Nanobody against a DUF1330 domain-containing protein: mutation rounds at a mixed acidic and greasy site

This site asks two different things of a binder. Helices on one side present several glutamates, with an arginine among them, while strands and loops on the other offer a hydrophobic surface of valine, isoleucine, tyrosine and phenylalanine. A binder has to satisfy charge and bury grease within one small footprint. The target is a DUF1330 domain-containing protein from a Flavobacteriales bacterium, and the binder is a nanobody (VHH). Structures and binding changes alike are computed by structure prediction; none of them is measured at the bench, so whether any design really binds is unknown.

Target sequence: MKAFGIFDVLSIHDEEGMARYREQVVPVVERFGGRYVAVGGPLEPVEGAERPTFPVIIEFPDMDCARAWYGSAEYAELKDLRHRSAHTQAYFLQAII

Starting nanobody: QVQLVESGGGLVQPGGSLRLSCAASGFKFRFKAASWVRQAPGEGFEWVSSIWGGLVFNDGDSAKGRFTTSRDDAKNTLYLQMSNLQPEDTGVYYCATQGPRRKGPPEISWGQGTQVTVSS

Backbone model:
């Protein structure tokens, strides 16, 4: 069953760091079977007072692939670069199909 | 100050081609997500494409295979190459950027738009 990585980029304090992250991260995600399906929008709020700031959604073949990517040696340096460059929130979401 | 200036629109016959440009100042496209968006007469905004890092996301339905989005970081310019234009492609085309900033909510910047008219 598919899994989603749900990220929200709340703020960026090192734009060059985030640019390097974005330029390098896609092949790493793809190596673990991931595919970017949304980056920031378009975002149309429809109800509620709270909304994401800059959502990013990555689809994985299953939860194991998502966990393997996030915990991989290949992602570790990029994860650290993202943490140093931006404030983000993230979770994995299990699809029902 | 952040500015986005679209150009390259005009009147074209069905089947024709246009290349739209969006020159940016006050920021670098490399640091932001950037999009092309259009508005047909009497309709809402329709997303056309986005570019983020090394990824380009194109509208799959109405424009698939006819439009190519690219970015020239040296010129700080976003492009939309349109081919095989049809009357339903008529509208005002905008470039827009979006991204988190150091403080506050995400900043969205829009250009003034450039008119594309496809008519015989």
């Amino acid at each position: 069953m598919k899994a989603f990585g749900i990220f929200d980029v709340l703020s960026i304090h090192d734009e060059e760091g985030m640019a390097r992250y974005r330029e390098q991260v896609v092949p790493v995600v793809e190596r673990f079977g991931g595919r970017y399906v949304a980056v920031g929008g378009p975002l149309e709020p429809v109800e509620g007072a709270e909304r994401p700031t800059f959502p990013v959604i990555i689809e994985f073949p299953d939860m194991d692939c998502a966990r393997a990517w996030y915990g991989s040696a290949e992602y570790a340096e990029l994860k650290d670069l993202r943490h140093r460059s931006a404030h983000t929130q993230a979770y994995f979401l299990q699809a029902i199909i | 100050q952040v500015q986005l200036v679209e150009s390259g629109g005009g009147l074209v016959q069905p089947g024709g081609s246009l290349r739209l440009s969006c020159a940016a100042s006050g920021f670098k496209f490399r640091f932001k997500a950037a999009s092309w968006v259009r508005q047909a007469p009497g309709e809402g905004f329709e997303w056309v494409s986005s570019i983020w890092g090394g990824l380009v996301f194109n509208d799959g339905d109405s424009a698939k295979g006819r439009f190519t989005t690219s970015r020239d970081d040296a010129k700080n310019t976003l492009y939309l190459q349109m081919s095989n234009l049809q009357p339903e492609d008529t509208g005002v085309y905008y470039c827009a950027t979006q991204g988190p900033r150091r403080k506050g909510p995400p900043e969205i910047s829009w250009g003034q738009g450039t008119q594309v008219t496809v008519s015989s």

Numbering runs sequentially along each chain, not by an antibody scheme. In the starting model, the binder's CDR1 lies by the target's helices: Arg30 forms salt bridges with Glu16 and Glu23, and Phe31 rests on Glu15 and Ala19. CDR2 places Trp52, Leu55 and Phe57 around the target's Tyr36 and Val39. In CDR3, Pro100 sits against Val9, Ile12 and Phe54, while Gln98 hydrogen-bonds to the backbone of Gly40. Each round below mutates the best design so far, called the reference.

Round 1. Our model suggests that p.Arg30Ser hinders recognition of the target. In CDR1, Arg30 pairs with the target's Glu16 and Glu23, touches Ala19 and makes a backbone hydrogen bond to Arg22. Ser30 is not placed reliably. Serine has no charge to offer the two glutamates, which probably accounts for the loss. The reference stays.

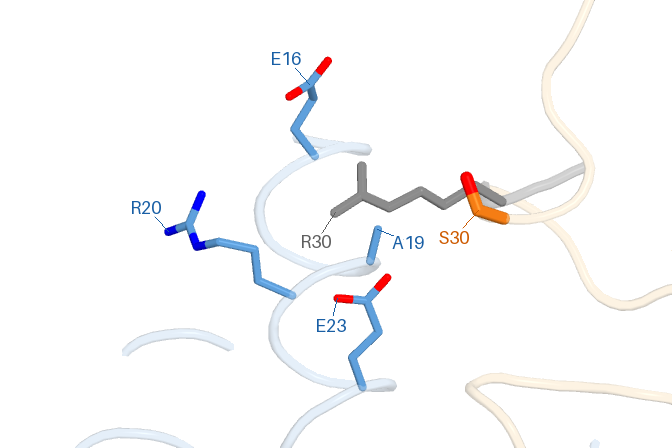
p.Arg30Ser in the binder, with the old side chain in gray, the new one in orange and the target's Glu16, Ala19, Arg20 and Glu23 in blue. In every panel, a dashed line is a polar contact in that particular model; some don't hold up in repeat predictions, and the text doesn't count them.

Round 2. Against the target, the variant with p.Phe31Ile in CDR1 and p.Pro106Thr in CDR3 is predicted to perform worse than the reference. Phe31 covers the target's Glu15 and Ala19, and Pro106 leans on Thr53; neither replacement has a dependable position in the model. Isoleucine lacks the flat aromatic ring, a possible reason, but the two mutations are not separated. The reference stays.

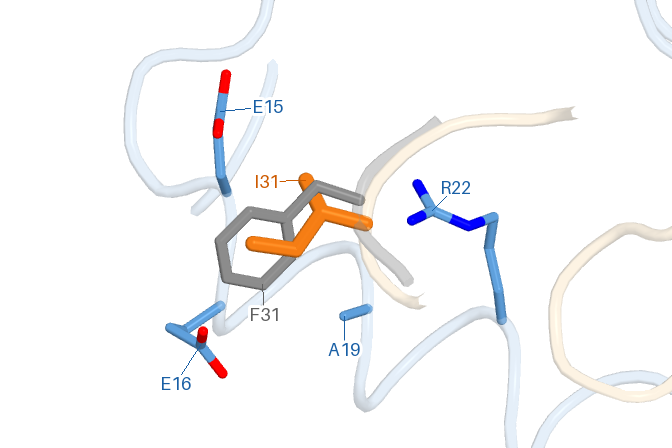
p.Phe31Ile in the binder, near the target's Glu15, Glu16, Ala19 and Arg22.

Round 3. It seems that the variant with p.Ala33Leu in CDR1 and p.Arg102Lys in CDR3 binds the target more strongly than the reference, as predicted. Ala33 touches the target's Phe54; Leu33 reaches both Phe54 and Val39. Arg102 gives up its contact with His13, including a side-chain hydrogen bond to that residue's backbone, and Lys102 only brushes Ser11. The larger greasy side chain at 33 plausibly helps, though the pair is tested together. Both mutations carry forward into the new reference.

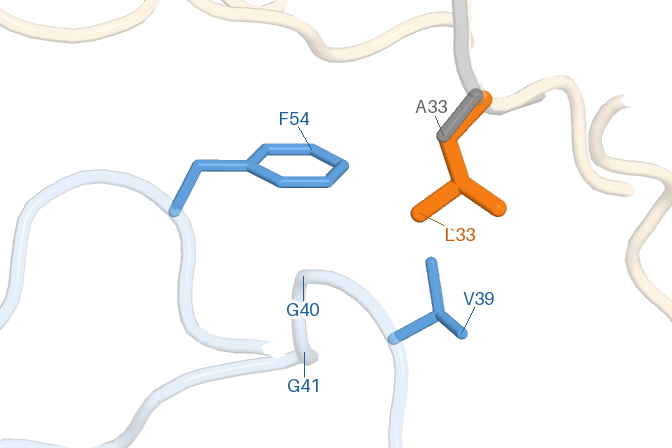
p.Ala33Leu in the binder, near the target's Val39, Gly40, Gly41 and Phe54.

Round 4. p.Gly54Ser makes predicted binding no different. In CDR2, Gly54 grazes the target's Arg22, whereas Ser54 rests against Glu23. The added contact is small and apparently brings little. The reference stays.

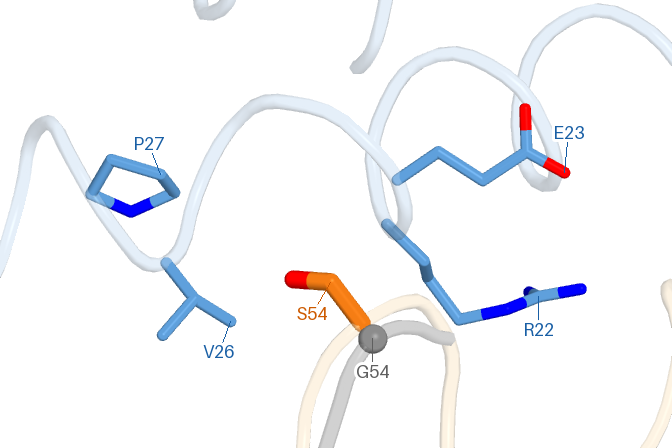
p.Gly54Ser in the binder, near the target's Arg22, Glu23, Val26 and Pro27.

Round 5. Predicted binding verdict, p.Arg30Phe and p.Gly53Gln in the binder: much worsened. Arg30 holds its salt bridges to the target's Glu16 and Glu23, and Gly53 in CDR2 lightly touches Arg22. Neither new side chain is modelled with confidence. Phenylalanine cannot replace the positive charge, a likely part of the problem, but the share due to Gln53 is unknown. The reference stays.

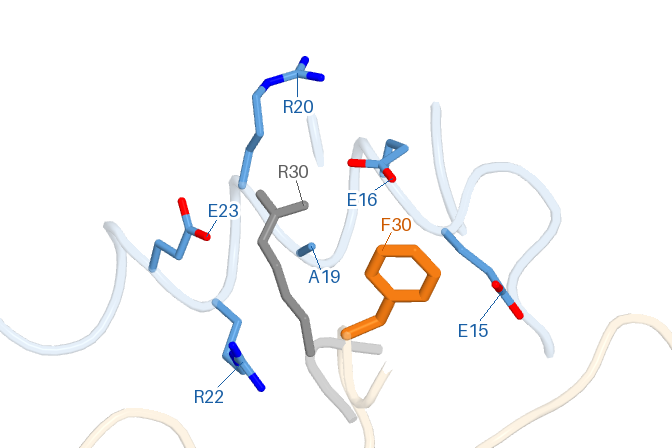
p.Arg30Phe in the binder, near the target's Glu15, Glu16, Ala19, Arg20, Arg22 and Glu23.

Round 6. Our model suggests that p.Lys32Ser hinders recognition of the target. Lys32, in CDR1, makes only marginal contact with the target's Glu15 and Arg22, and Ser32 has no clear placement. Losing a positive charge near Glu15 may matter, but such slight contacts leave the result largely unexplained. The reference stays.

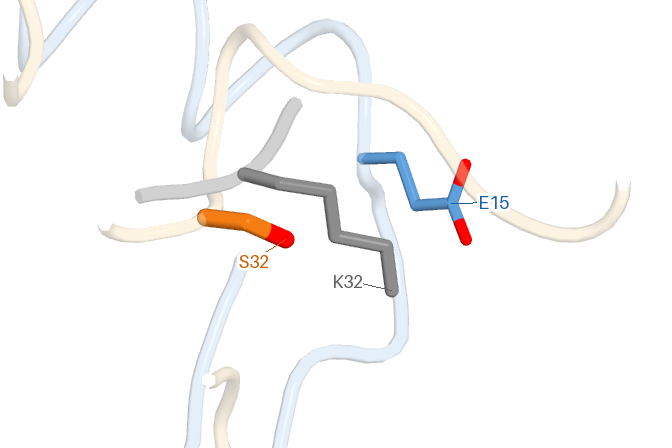
p.Lys32Ser in the binder, near the target's Glu15.

Round 7. Against the target, the variant with p.Phe31Asp in CDR1 and p.Pro100Gly in CDR3 is predicted to perform far worse than the reference. Phe31 now lies across the target's Glu15, Glu16 and Ala19, and Pro100 fills space against Val9, Ile12 and Phe54. Both replacements are poorly defined in the model. Aspartate would bring negative charge towards glutamates, and glycine has no side chain to cover the greasy patch; either could contribute. The reference stays.

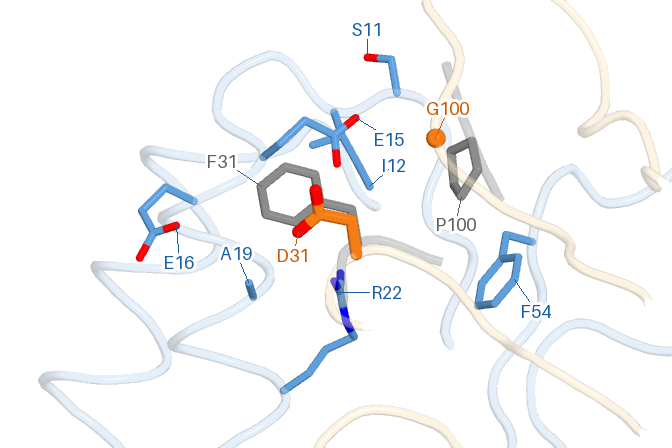
p.Phe31Asp and p.Pro100Gly in the binder, near the target's Ser11, Ile12, Glu15, Glu16, Ala19, Arg22 and Phe54.

Round 8. It seems that the variant with p.Phe31Tyr in CDR1 and p.Gly53Val in CDR2 binds the target less strongly than the reference, as predicted. Tyr31 keeps all of Phe31's contacts and adds a hydrogen bond to the target's Glu16. Val53 settles on Arg22 and Glu23, where Gly53 barely reaches Arg22. Elsewhere, the binder's Leu33 and Trp47 gain contacts with Gly40 and Pro42, and its Asp73 is no longer close to the like-charged Glu23. These changes look favorable, so the contacts do not explain the drop. The reference stays.

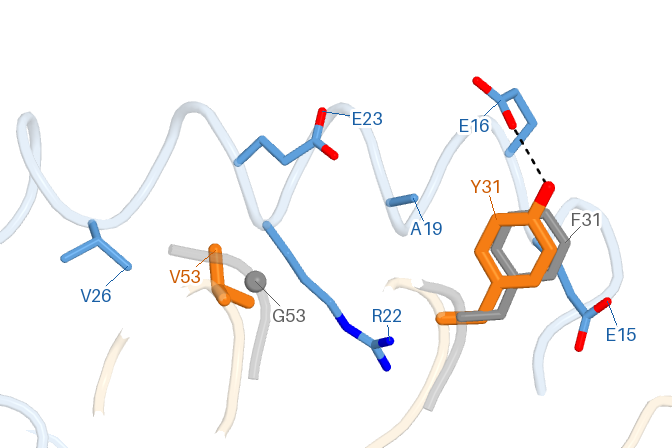
p.Phe31Tyr and p.Gly53Val in the binder, near the target's Glu15, Glu16, Ala19, Arg22, Glu23 and Val26.

Round 9. p.Phe31Asp makes predicted binding much weaker. Tested alone here, the mutation removes the ring that covers the target's Glu15, Glu16 and Ala19, and Asp31 finds no reliable position. Negative charge beside two glutamates is the probable trouble. This mutation is therefore enough by itself for a large predicted loss, leaving the effect of Gly100 in round 7 open. The reference stays.

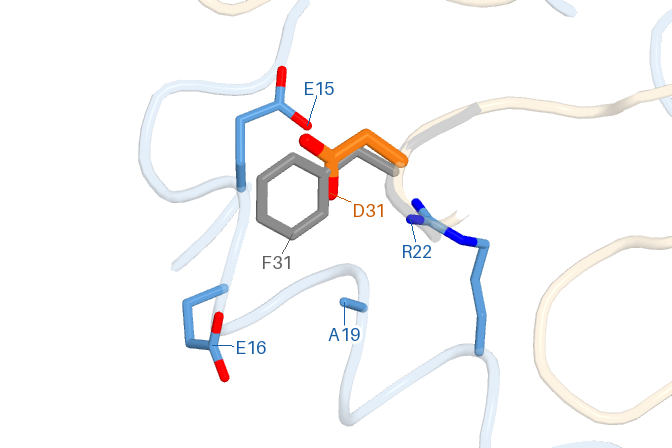
p.Phe31Asp in the binder, near the target's Glu15, Glu16, Ala19 and Arg22.

Round 10. Predicted binding verdict, p.Phe57Met in the binder: improved. Phe57 sits in CDR2 against the target's Val39, and Met57 keeps that contact. The gains appear nearby: the binder's Trp47 meets Pro42, and Gly54 forms a backbone-to-backbone hydrogen bond with Arg22. Methionine may simply be a more adaptable greasy side chain here. Met57 joins Leu33 and Lys102 in the new reference.

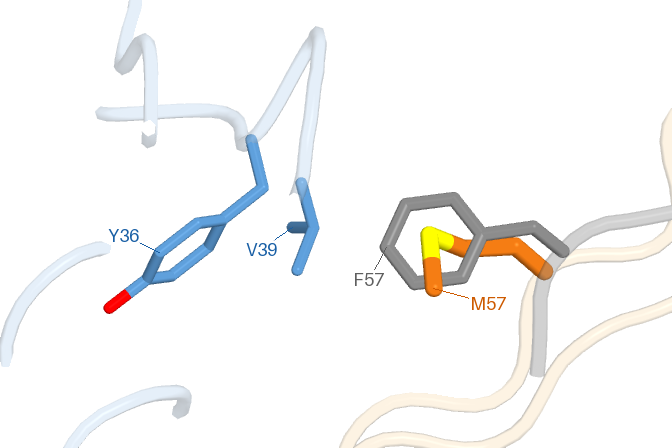
p.Phe57Met in the binder, near the target's Tyr36 and Val39.

Round 11. Our model suggests that p.Gly54Ser does not affect recognition of the target. This repeats round 4 on the new reference. Ser54 keeps the backbone hydrogen bond to the target's Arg22 and again adds contact with Glu23. As before, the small polar side chain seems to add little. The reference stays.

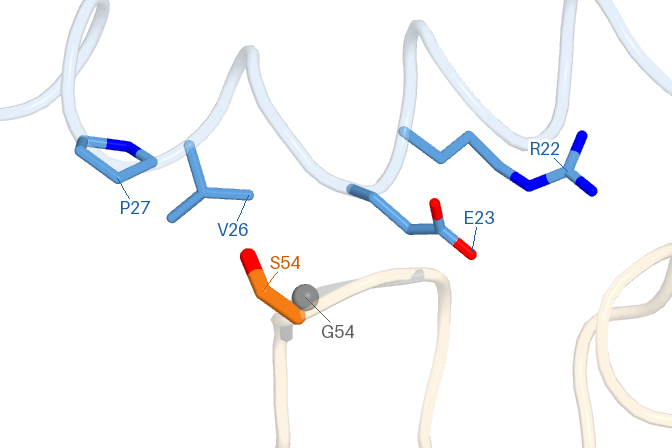
p.Gly54Ser in the binder, near the target's Arg22, Glu23, Val26 and Pro27.

Round 12. Against the target, the variant with p.Phe31Tyr in CDR1 and p.Pro100Val in CDR3 is predicted to perform better than the reference. Tyr31 retains the ring's contacts with the target's Glu15, Glu16 and Ala19 and adds a hydrogen bond to Glu16. Val100 keeps Pro100's contacts with Val9, Ile12 and Phe54 and also touches Ser11. Added polarity at 31 and a greasy fit at 100 both make sense, but their shares cannot be told apart. Both mutations carry forward.

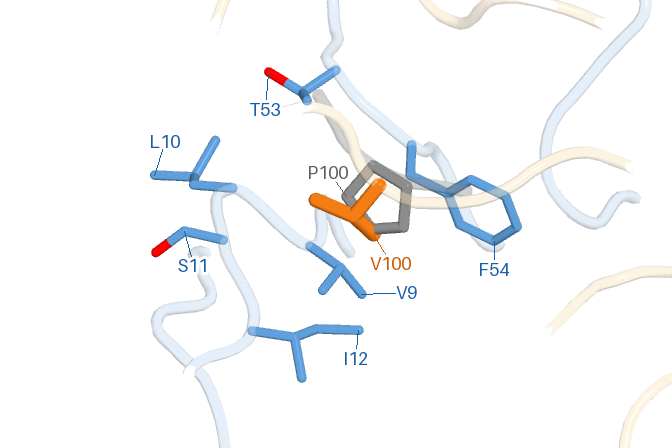
p.Pro100Val in the binder, near the target's Val9, Leu10, Ser11, Ile12, Thr53 and Phe54.

Round 13. It seems that the variant with p.Leu33Phe in CDR1 and p.Ile108Val in CDR3 binds the target less strongly than the reference, as predicted. Phe33 holds Leu33's contacts with the target's Val39 and Phe54 and adds Gly41. Val108 loses the light touch that Ile108 has on Pro42. The ring may be too bulky, or the shorter valine may cost something; the pair does not say which. The reference stays.

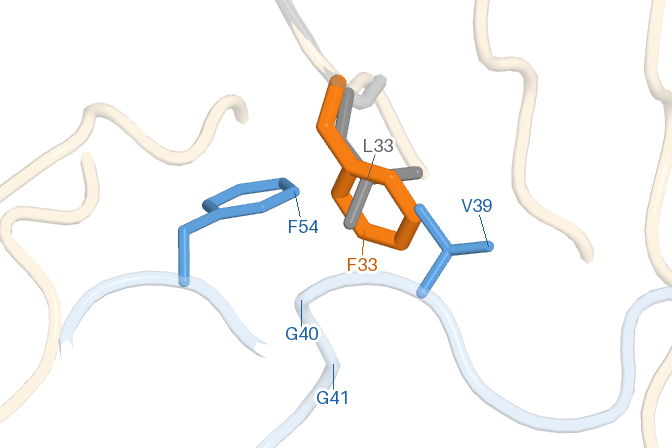
p.Leu33Phe in the binder, near the target's Val39, Gly40, Gly41 and Phe54.

Round 14. p.Arg30Gly makes predicted binding much weaker. Gly30 keeps the backbone hydrogen bond to the target's Arg22 but loses the salt bridges to Glu16 and Glu23. Neighboring Tyr31 also shifts, giving up Ala19 and its hydrogen bonds to Glu16 and Arg22 for contacts with Ile12 and Met18, while Trp52 gains Val25. Loss of the positive charge is the likeliest cause. The reference stays.

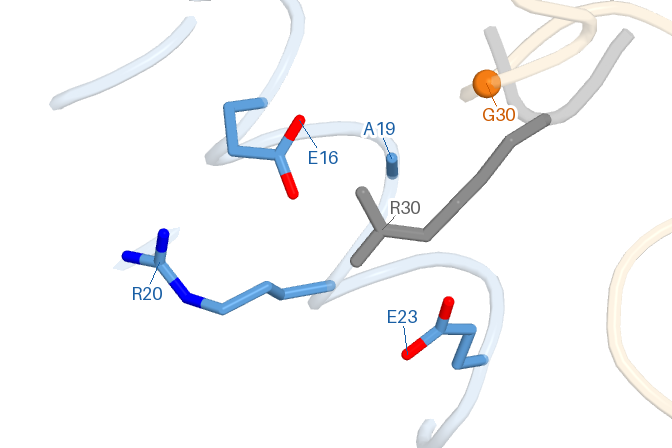
p.Arg30Gly in the binder, near the target's Glu16, Ala19, Arg20 and Glu23.

Round 15. Predicted binding verdict, p.Leu33Ile in the binder: worsened. Ile33 still meets the target's Val39 and Phe54, but the binder's Trp52 loses its contacts with Phe54 and Val56. Isoleucine is as greasy as leucine yet differently shaped, so shape seems to matter here. The reference stays.

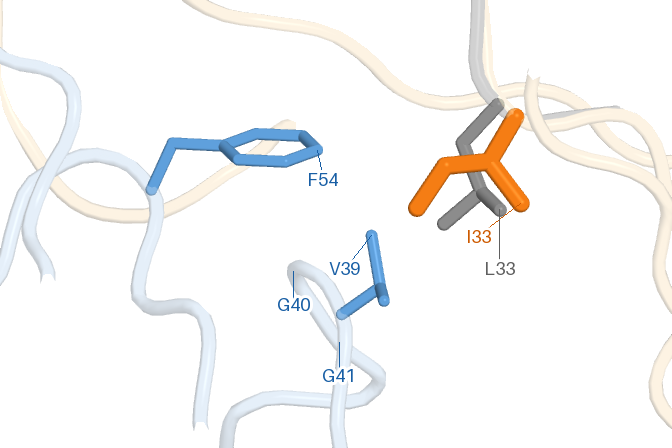
p.Leu33Ile in the binder, near the target's Val39, Gly40, Gly41 and Phe54.

Round 16. Our model suggests that p.Tyr31Lys hinders recognition of the target. Lys31 keeps contact with the target's Glu15 and the backbone hydrogen bond to Arg22, but loses Ala19 and both the packing and the hydrogen bond at Glu16. A positive charge near glutamates apparently does not make up for the missing ring. The reference stays.

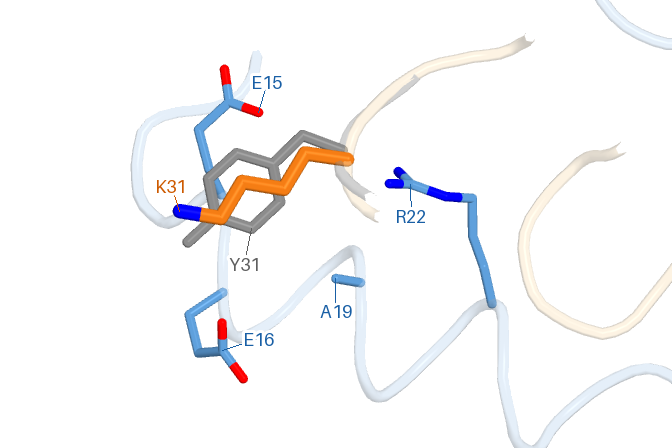
p.Tyr31Lys in the binder, near the target's Glu15, Glu16, Ala19 and Arg22.

Round 17. Against the target, the variant with p.Arg30Gln in CDR1 and p.Val100Met in CDR3 is predicted to perform worse than the reference. Gln30 keeps only the backbone hydrogen bond to the target's Arg22. Met100 retains Val100's contacts and adds Thr53, while the binder's Gln98 loses its hydrogen bond to the backbone of Gly41. Glutamine is polar but uncharged, so the lost salt bridges are a likely factor; Met100 is not judged separately. The reference stays.

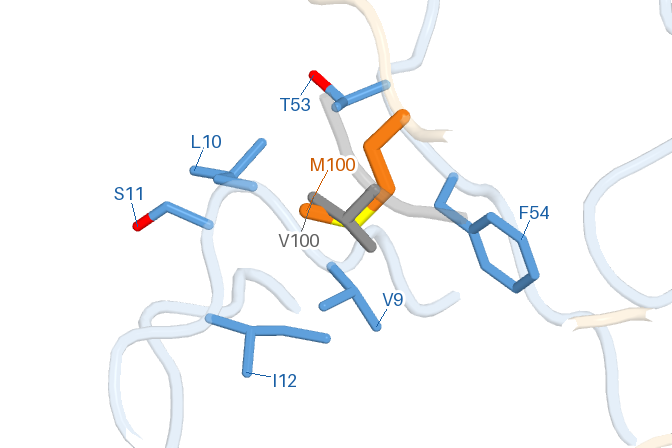
p.Val100Met in the binder, near the target's Val9, Leu10, Ser11, Ile12, Thr53 and Phe54.

Round 18. It seems that the p.Gly54Ala variant binds the target about as strongly as the reference, as predicted. Ala54 preserves the backbone hydrogen bond to the target's Arg22 and adds contacts with Glu23 and Val26. A single methyl group is evidently tolerated but brings no clear gain. The reference stays.

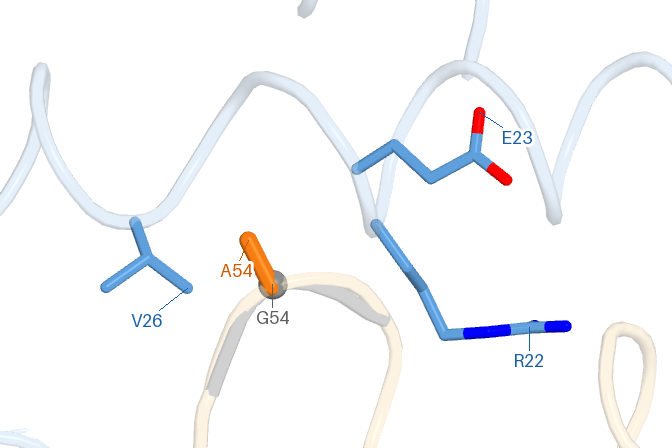
p.Gly54Ala in the binder, near the target's Arg22, Glu23 and Val26.

Round 19. p.Pro106Ser makes predicted binding stronger. In CDR3, Pro106 rests on the target's Leu43 and Thr53. Ser106 gives up that packing for two hydrogen bonds to the backbone of Thr53, one from its side chain and one from its own backbone. Proline's side chain cannot hydrogen-bond and serine's can, which plausibly explains the gain. Ser106 carries forward.

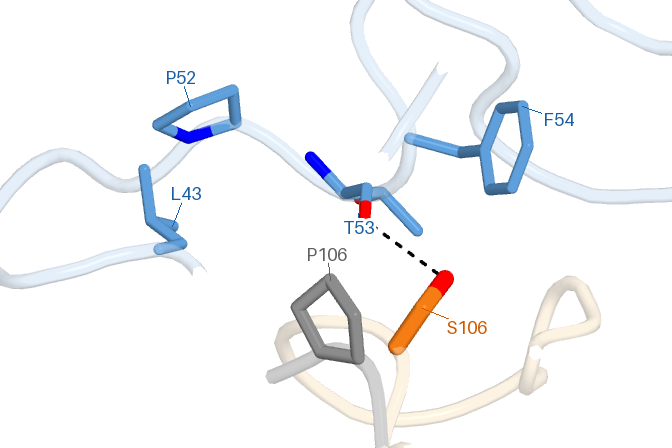
p.Pro106Ser in the binder, near the target's Leu43, Pro52, Thr53 and Phe54.

The round 19 design is the overall best, and is predicted to bind far more strongly than the start. It carries Tyr31, Leu33, Met57, Val100, Lys102 and Ser106, and its interface is modelled with confidence.

Final nanobody: QVQLVESGGGLVQPGGSLRLSCAASGFKFRYKLASWVRQAPGEGFEWVSSIWGGLVMNDGDSAKGRFTTSRDDAKNTLYLQMSNLQPEDTGVYYCATQGVRKKGPSEISWGQGTQVTVSS

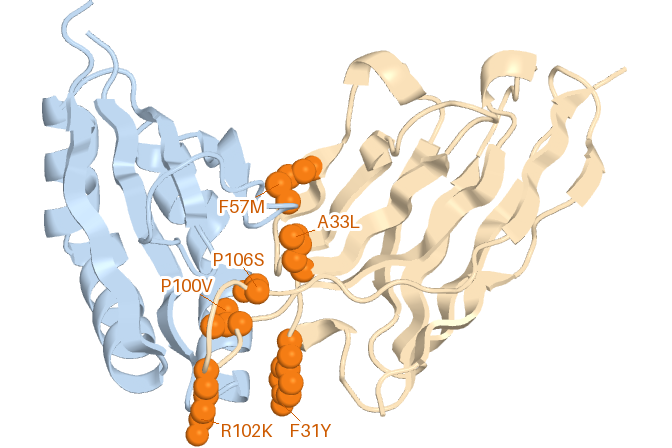
The whole final complex, with the target in pale blue, the binder in pale orange and the side chains that differ from the start as orange spheres.

What this target wants, as far as the predictions go, is a positive charge at the helices and well-shaped grease beside them. At binder position 30 they favor arginine, facing the target's Glu16 and Glu23; all four replacements lack its charge and rank lower, two of them in pairs. Position 31 favors an aromatic ring over Glu15, Glu16 and Ala19. Tyrosine is in the best design, but its advantage over phenylalanine is never isolated. Aspartate is the one to avoid, and lysine also falls short.

Position 33 favors leucine against Val39 and Phe54: isoleucine is worse alone, and phenylalanine is worse in a pair. Methionine suits position 57, beside Val39. At position 100, valine fits the patch of Val9, Ile12 and Phe54, though every test there comes with a second mutation. Serine at 106 is favored for its hydrogen bonds to Thr53; threonine appears only alongside Ile31, so it remains unsettled. Lys32 is worth keeping, for reasons the contacts leave unclear. Position 54 accepts glycine, serine or alanine equally, so it offers little to gain. Larger side chains at 53 appear only in losing pairs, which calls for caution rather than a firm rule.